Editing a minibinder against a Lachnospiraceae flavodoxin domain

The surface this binder covers has a largely hydrophobic β-strand at its middle, flanked by helices that mix nonpolar and charged side chains. It belongs to a flavodoxin domain-containing protein from Lachnospiraceae.

The target sequence, possibly one domain of that protein: MRKAIVYASVHHGNTEKLVKRIAEECQVDLIDAVKQSDADLSSYDMIGFASRIYFSKFHQSILEFAEKNLPVDKKIFLICTYGGSANYKTIEQILDKRHASVVGNHVKY

The starting design, a 94-residue minibinder: GIRVRVRMEGGRRIRIRIEDEDGVTEIEIRPRRVNRPSGFVVWRIEIDVYVRPRNGPEFRPPPPEEQAAIALRPLDFPEVAAAFRLAMEIVENN

All structures and binding effects here are computed, not measured, and they may be mistaken.

The binder's fourth strand pairs its backbone with target I76, L78 and C80. On one side, the binder's two helices cover the target helix running from N14 to C26. On the other, binder R36, S38 and F40 meet the target helix carrying E92, D96 and H99. Each mutant is made from the best design so far, the baseline, and compared with it.

Binder F40 rests against target I76, L95 and H99, while binder R85 forms a salt bridge with target E25 and touches C26. Do F40→G and R85→M make this a weaker binder?

Prediction: Yes, far weaker. The mutant cannot be placed reliably on the target. Glycine removes an aromatic side chain and methionine removes a charge, so either edit, or both, could be responsible.

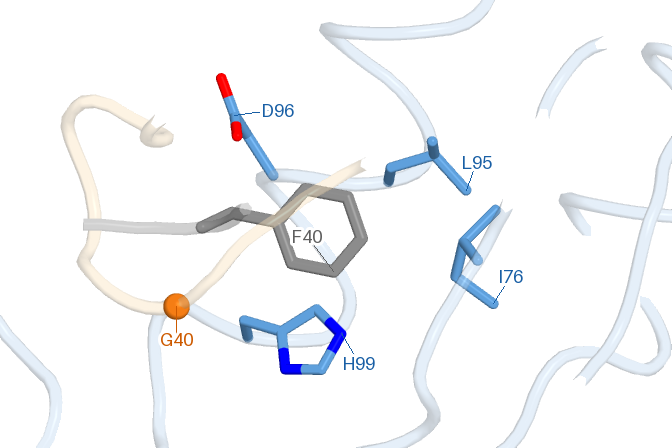
F40→G, with the old side chain in gray, the new residue in orange and target I76, L95, D96 and H99 in blue. Throughout, dashed lines are the polar contacts of just the one model drawn; the text counts only contacts that most of the models share.

Binder R36, on the third strand, forms salt bridges with target E92 and D96. Would R36→D be a gain or a loss for binding?

Prediction: A loss. The aspartate sits close to target D96, so repulsion probably replaces attraction at this acidic patch. Binder E46 also loses its hydrogen bond to target Y88.

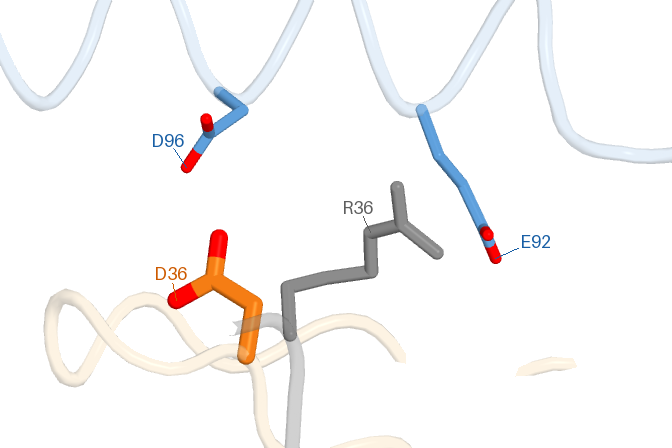
R36→D beside target E92 and D96.

Binder D48, on the fourth strand, hydrogen-bonds to the backbone of target G83 and G84. Would choosing D48→K give you a better binder than you have now?

Prediction: Yes, a better binder. The lysine lies against target Y82, and binder V49 gains a backbone hydrogen bond to that tyrosine. Binder E46 and P61 also gain contacts with target Y82 and G83, respectively. A long, flexible side chain may let the strand pairing extend further. D48→K joins the baseline.

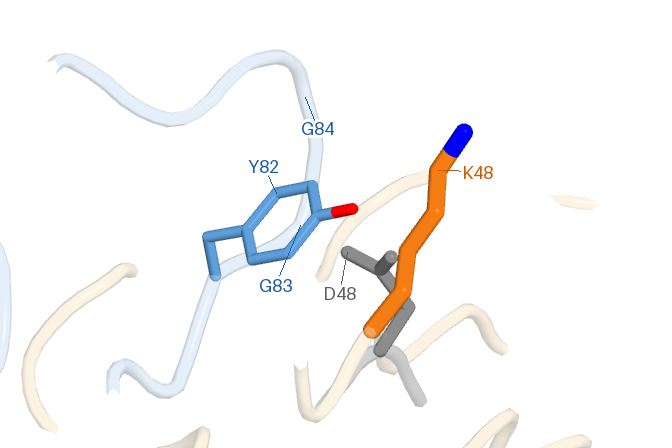
D48→K with target Y82, G83 and G84.

On the same strand, binder R44 touches target Y88 and pairs with the charge of target E92. Binder I47 makes backbone hydrogen bonds with target C80 and Y82 and touches T81. What do R44→V and I47→D do to binding?

Prediction: They impair it severely. No dependable bound arrangement emerges. Burying an aspartate's charge where the strands meet is a plausible cause, although this mutant cannot separate the edits.

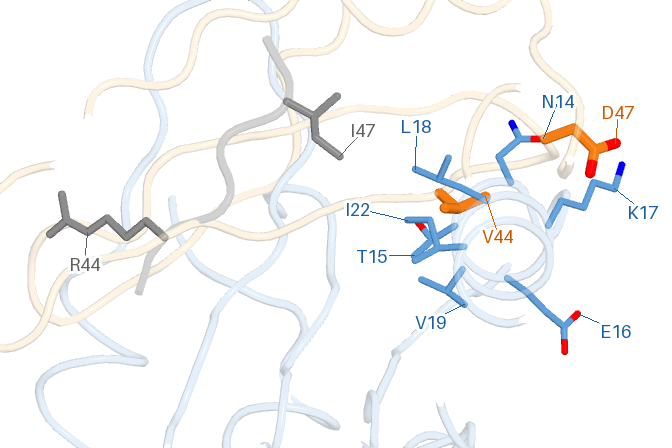
I47→D and R44→V laid onto the earlier design's pose, with target N14 through V19 and I22.

Does R44→A alone, at the position facing target Y88 and E92, enhance binding?

Prediction: No, it reduces binding. Alanine still touches target Y88, but the salt bridge is gone, and binder S38 lets go of target D96. The cost may come from giving up both the charge and most of the side chain's nonpolar bulk.

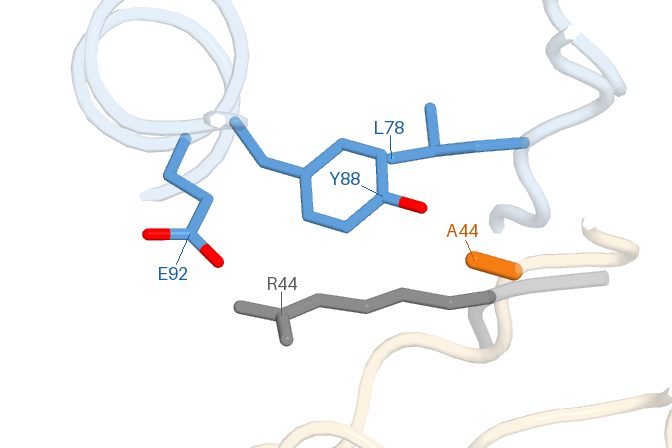
R44→A with target L78, Y88 and E92.

Binder M88, in the second helix, leans on target C26 and F77. With M88→F there and R44→V opposite target Y88 and E92, how does the mutant bind compared with the baseline?

Prediction: About as well, so neither edit is kept. Valine loses the salt bridge but touches target L78 and Y88. Phenylalanine keeps methionine's partners and adds target I5, I22 and I79. Extra hydrophobic packing may offset the lost charge pair, or each edit may matter little.

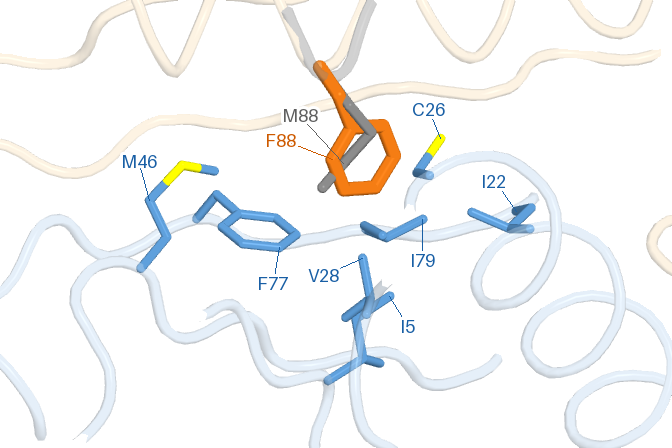
M88→F among target I5, I22, C26, F77 and I79.

The baseline still holds R44 against target Y88 and E92. Does R44→T weaken binding?

Prediction: Yes, greatly. Like valine, threonine touches target L78 and Y88 and makes no salt bridge. Its hydroxyl may suit these nonpolar neighbors poorly, but the contacts do not explain so large a drop.

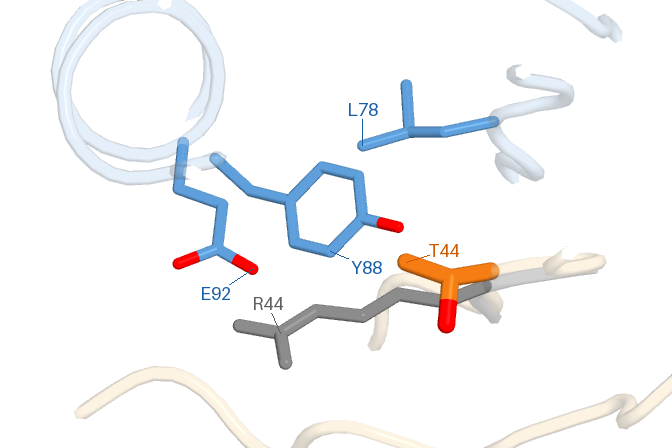
R44→T near target L78, Y88 and E92.

Binder D76, in a loop, forms a salt bridge with target R21, and binder R85 forms one with target E25 while touching C26. Would D76→W with R85→H be a gain or a loss?

Prediction: Neither, and the baseline stays. Tryptophan only grazes target R21, and histidine stays against target E25 and C26 without a salt bridge. The binder shifts, gaining contacts with target G83 and R21 but losing backbone bonds to C80. These two salt bridges appear dispensable, at least in this combination.

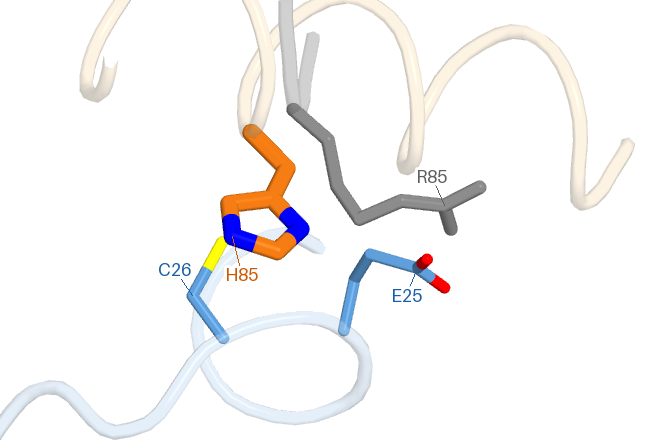
R85→H beside target E25 and C26.

Binder P61, in the loop before the first helix, touches target G83. Would picking P61→Y give you a better binder?

Prediction: No, a roughly equivalent one, which is not kept. The tyrosine finds no lasting partner. The binder shifts, losing backbone bonds to target C80 while gaining packing against target N14, L18 and M46, changes that may balance out.

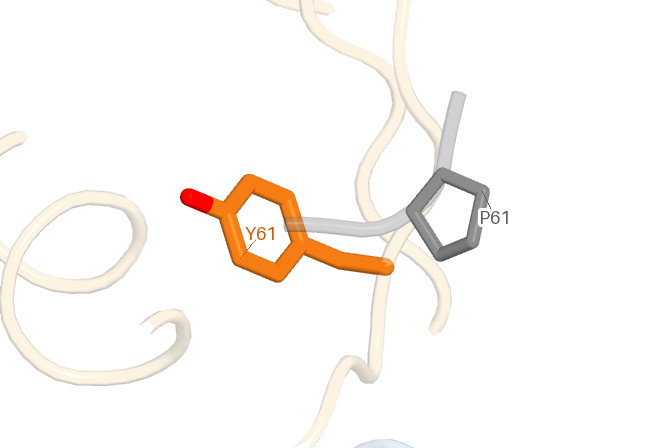
P61→Y, with the old binder laid onto the new pose.

Binder L75, between the helices, touches target R21 and hydrogen-bonds to it through the backbone. Binder N93, near the chain's end, only brushes target K75. What effect do L75→F and N93→Q have on binding?

Prediction: They enhance it. Phenylalanine keeps both interactions with target R21 and also reaches L18 and E25, while glutamine remains marginal. The ring's broader coverage of the target helix is a likely explanation, though neither edit is tested alone. Both join D48→K in the baseline.

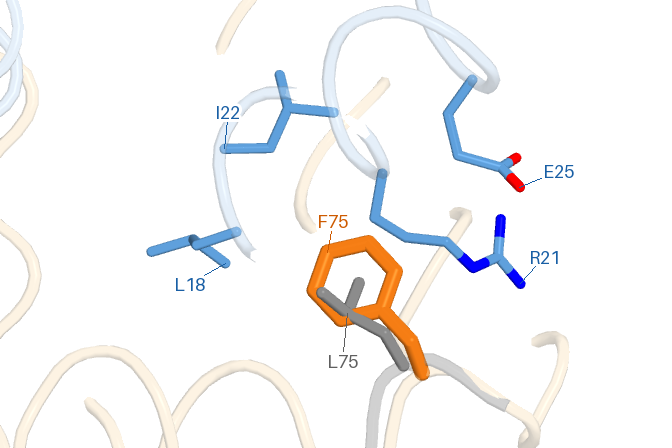
L75→F with target L18, R21, I22 and E25.

Binder I47 pairs its backbone with target C80 and Y82 and sits against T81. Does I47→V enhance binding?

Prediction: No, it reduces binding. Valine makes only glancing contact with target C80 and G83, and binder I45 also loses its backbone bond to target C80. Isoleucine's extra carbon may help seat the strand, which would explain how a small side-chain edit disturbs backbone pairing.

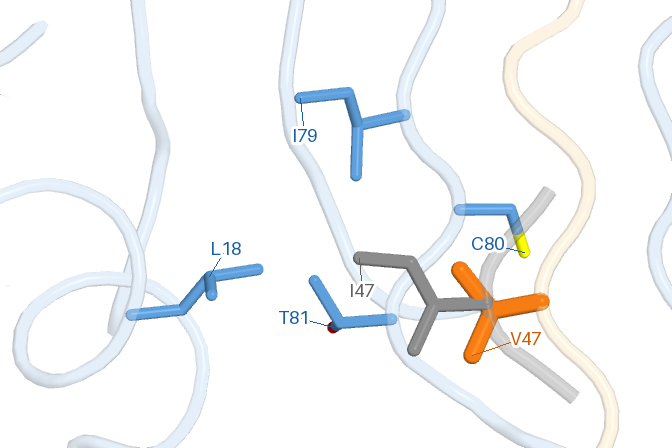
I47→V with target L18, I79, C80 and T81.

Binder V91, late in the second helix, nestles against target M46 and K75, with a backbone hydrogen bond to the latter. Does V91→R make a weaker binder?

Prediction: Yes, a much weaker one. Arginine holds no stable contact, and binder V42 and I45 lose packing along the paired strand. A long, charged side chain probably fits badly in a small nonpolar site next to a lysine.

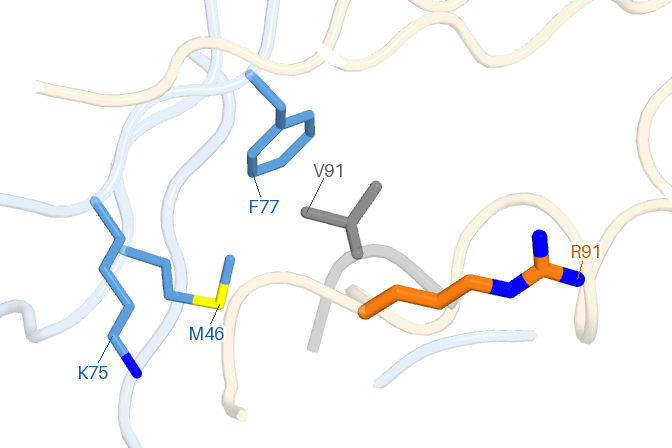
V91→R near target M46, K75 and F77.

Binder V34, on the third strand, has no regular target contact, and binder G39, at the start of the fourth, just reaches target H99. Would V34→R with G39→P be a gain or a loss?

Prediction: A loss. Proline rests on target H99, and the new arginine forms salt bridges with target E92 and D96, but binder R36 loses its own bridge to target E92. The new contacts seem partly to replace old ones, and proline may strain a backbone that glycine leaves flexible.

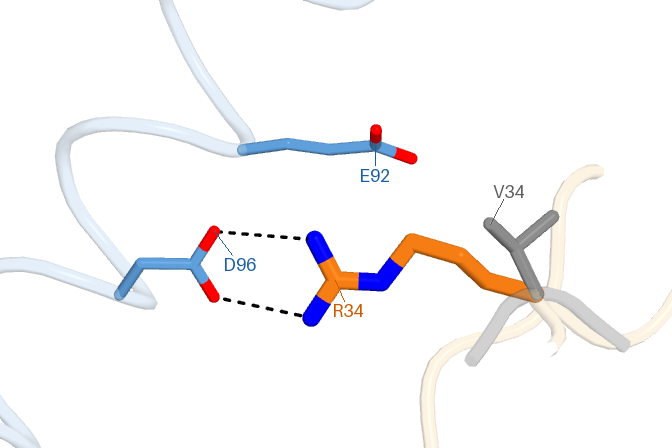
V34→R with target E92 and D96.

Would V34→R alone, replacing that unengaged valine and leaving binder G39 in place, give you a better binder?

Prediction: No, about an equal one, and it is not kept. This time the arginine makes no persistent contact. The comparison suggests that the previous loss comes from G39→P, by itself or together with the arginine.

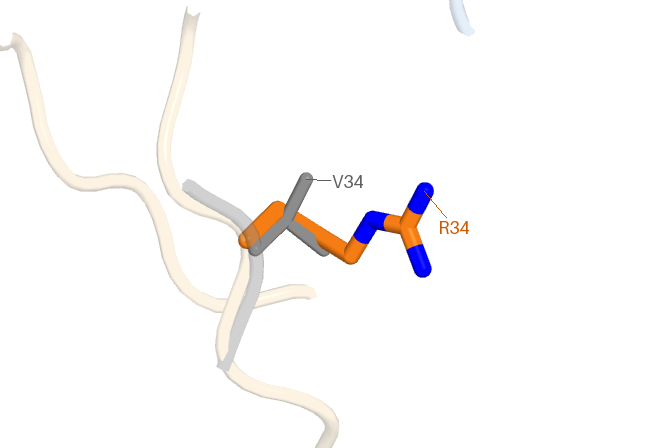
V34→R on the binder.

Binder E65, in the first helix, hydrogen-bonds through its backbone to target N14. What does E65→Y do to binding?

Prediction: It impairs binding. The backbone bond survives, and binder W43 even gains a contact with target K75, so the contacts leave this result unexplained.

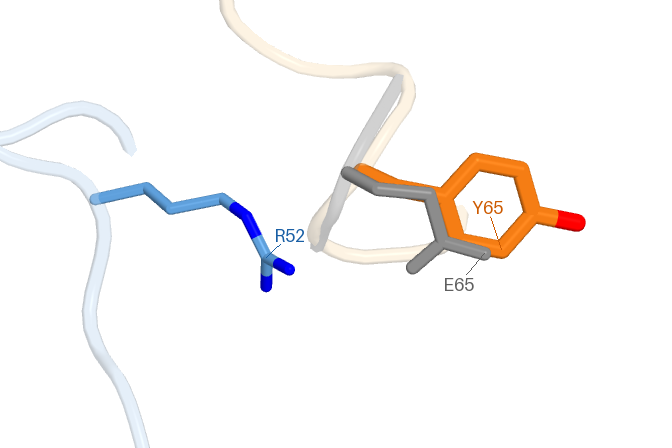
E65→Y near target R52.

Binder F40 sits against target I76, L95 and H99, and binder M88 against target C26 and F77. How does a mutant with F40→Y and M88→F compare with the baseline?

Prediction: It binds much as the baseline does, and neither edit is kept. Tyrosine retains the same partners, and phenylalanine again adds target I5, I22 and I79. Both sites seem to accept these rings, but more contacts need not mean tighter predicted binding.

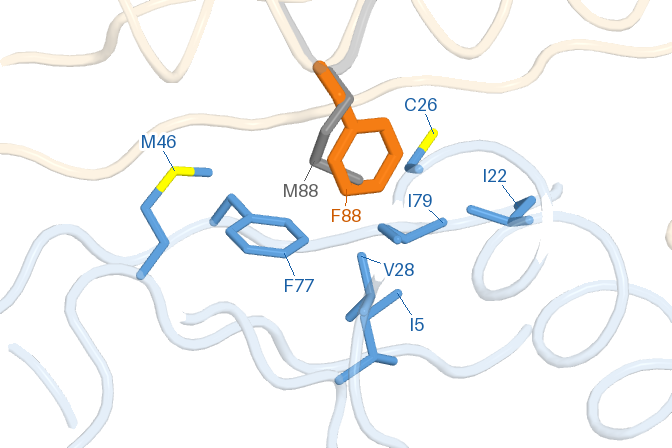
M88→F with target I5, I22, C26, F77 and I79.

In the binder's first helix, P64 skims target R52, while binder Q67 touches target Y82 and hydrogen-bonds to the backbone of Y82 and G83. Do P64→Y and Q67→H enhance binding?

Prediction: No, they reduce it. Tyrosine hardly engages target R52 either. Histidine loses the bond to target Y82, and binder Y50 loses its hold on target G83. A disturbed hydrogen-bond network or the loss of proline's rigidity could account for this.

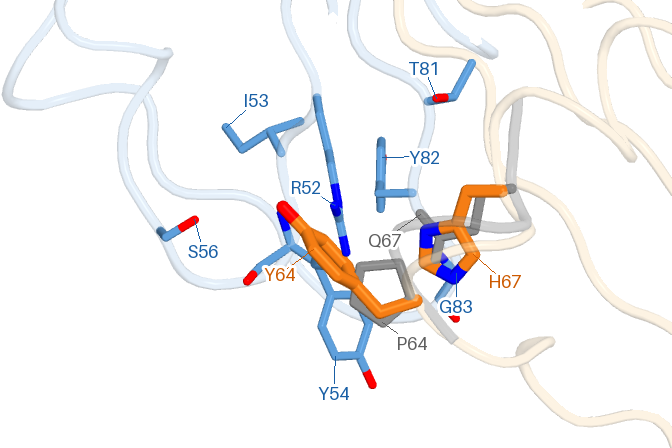
Q67→H and P64→Y with target R52, Y82 and G83.

Binder K48 lies against target Y82. Does K48→F weaken binding?

Prediction: Yes, it does. The ring settles on target G83 and G84 instead, and binder V49 and Y50 lose their hydrogen bonds to the backbone of target Y82 and G83. As with aspartate here, the strand pairing stops short, which supports the idea that lysine helps by allowing it to extend.

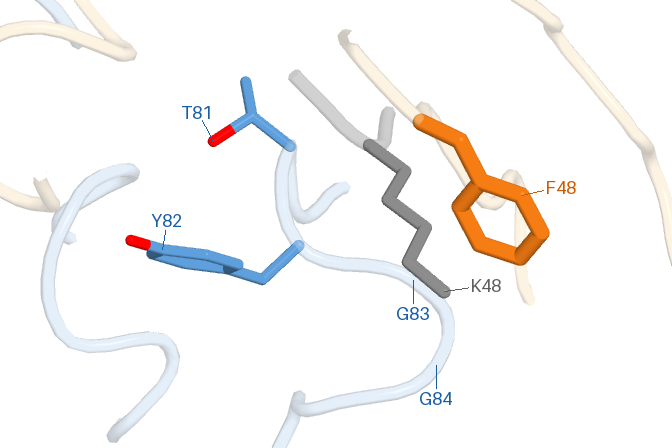
K48→F with target T81, Y82, G83 and G84.

Binder S38, in a loop, touches and hydrogen-bonds to target D96, and binder R44 meets target Y88 and E92. Would S38→P with R44→V be a gain or a loss?

Prediction: A large loss. Proline has no consistent contact, valine touches target L78 and Y88 without a salt bridge, and binder R36 loses packing against target D96. Since R44→V is tolerated alongside M88→F, the trouble may be the proline, or the loosening of several links to the acidic helix at once.

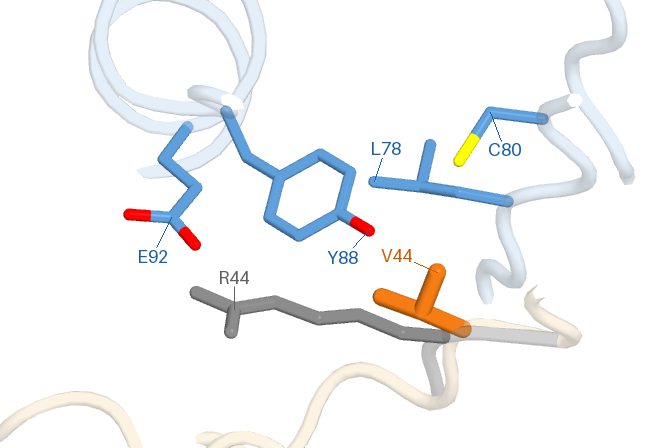
R44→V with target L78, C80, Y88 and E92.

The best design overall carries D48→K, L75→F and N93→Q. It is predicted to bind better than the starting design, with a confidently modelled interface.

Its sequence: GIRVRVRMEGGRRIRIRIEDEDGVTEIEIRPRRVNRPSGFVVWRIEIKVYVRPRNGPEFRPPPPEEQAAIALRPFDFPEVAAAFRLAMEIVEQN

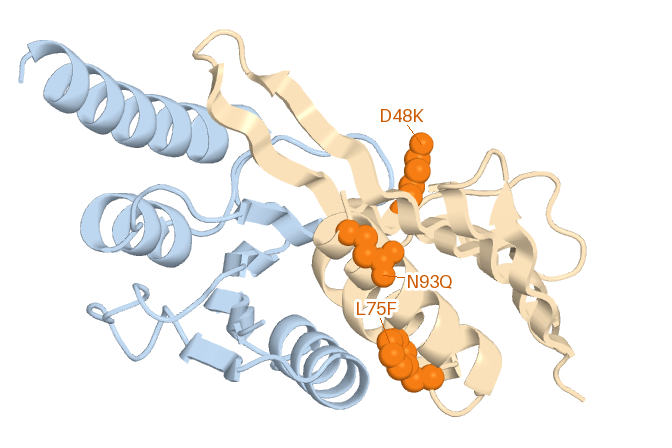
The whole final complex, with the target in pale blue, the binder in pale orange and the side chains that differ from the start as orange spheres.

The predictions favor a binder whose strand, from W43 to V49, pairs with the target backbone from I76 to Y82. Along that binder strand, they prefer isoleucine to valine at 47, and lysine to aspartate or phenylalanine at 48. Facing acidic target E92 and D96, they favor arginine at binder positions 36 and 44, with a hydrogen-bonding serine at 38.

Around this core, the best-ranked design has aromatic rings at binder positions 40 and 75, a large nonpolar residue at 88, a compact valine at 91 and a hydrogen-bonding glutamine at 67. The evidence for 38, 40, 67, 75 and 88 comes only from paired edits and is less certain.

In the binder, the predictions argue against an acid at 36, alanine or threonine at 44, tyrosine at 65 and arginine at 91. More tentatively, they also disfavor proline at 38 or 39, glycine at 40 and aspartate at 47.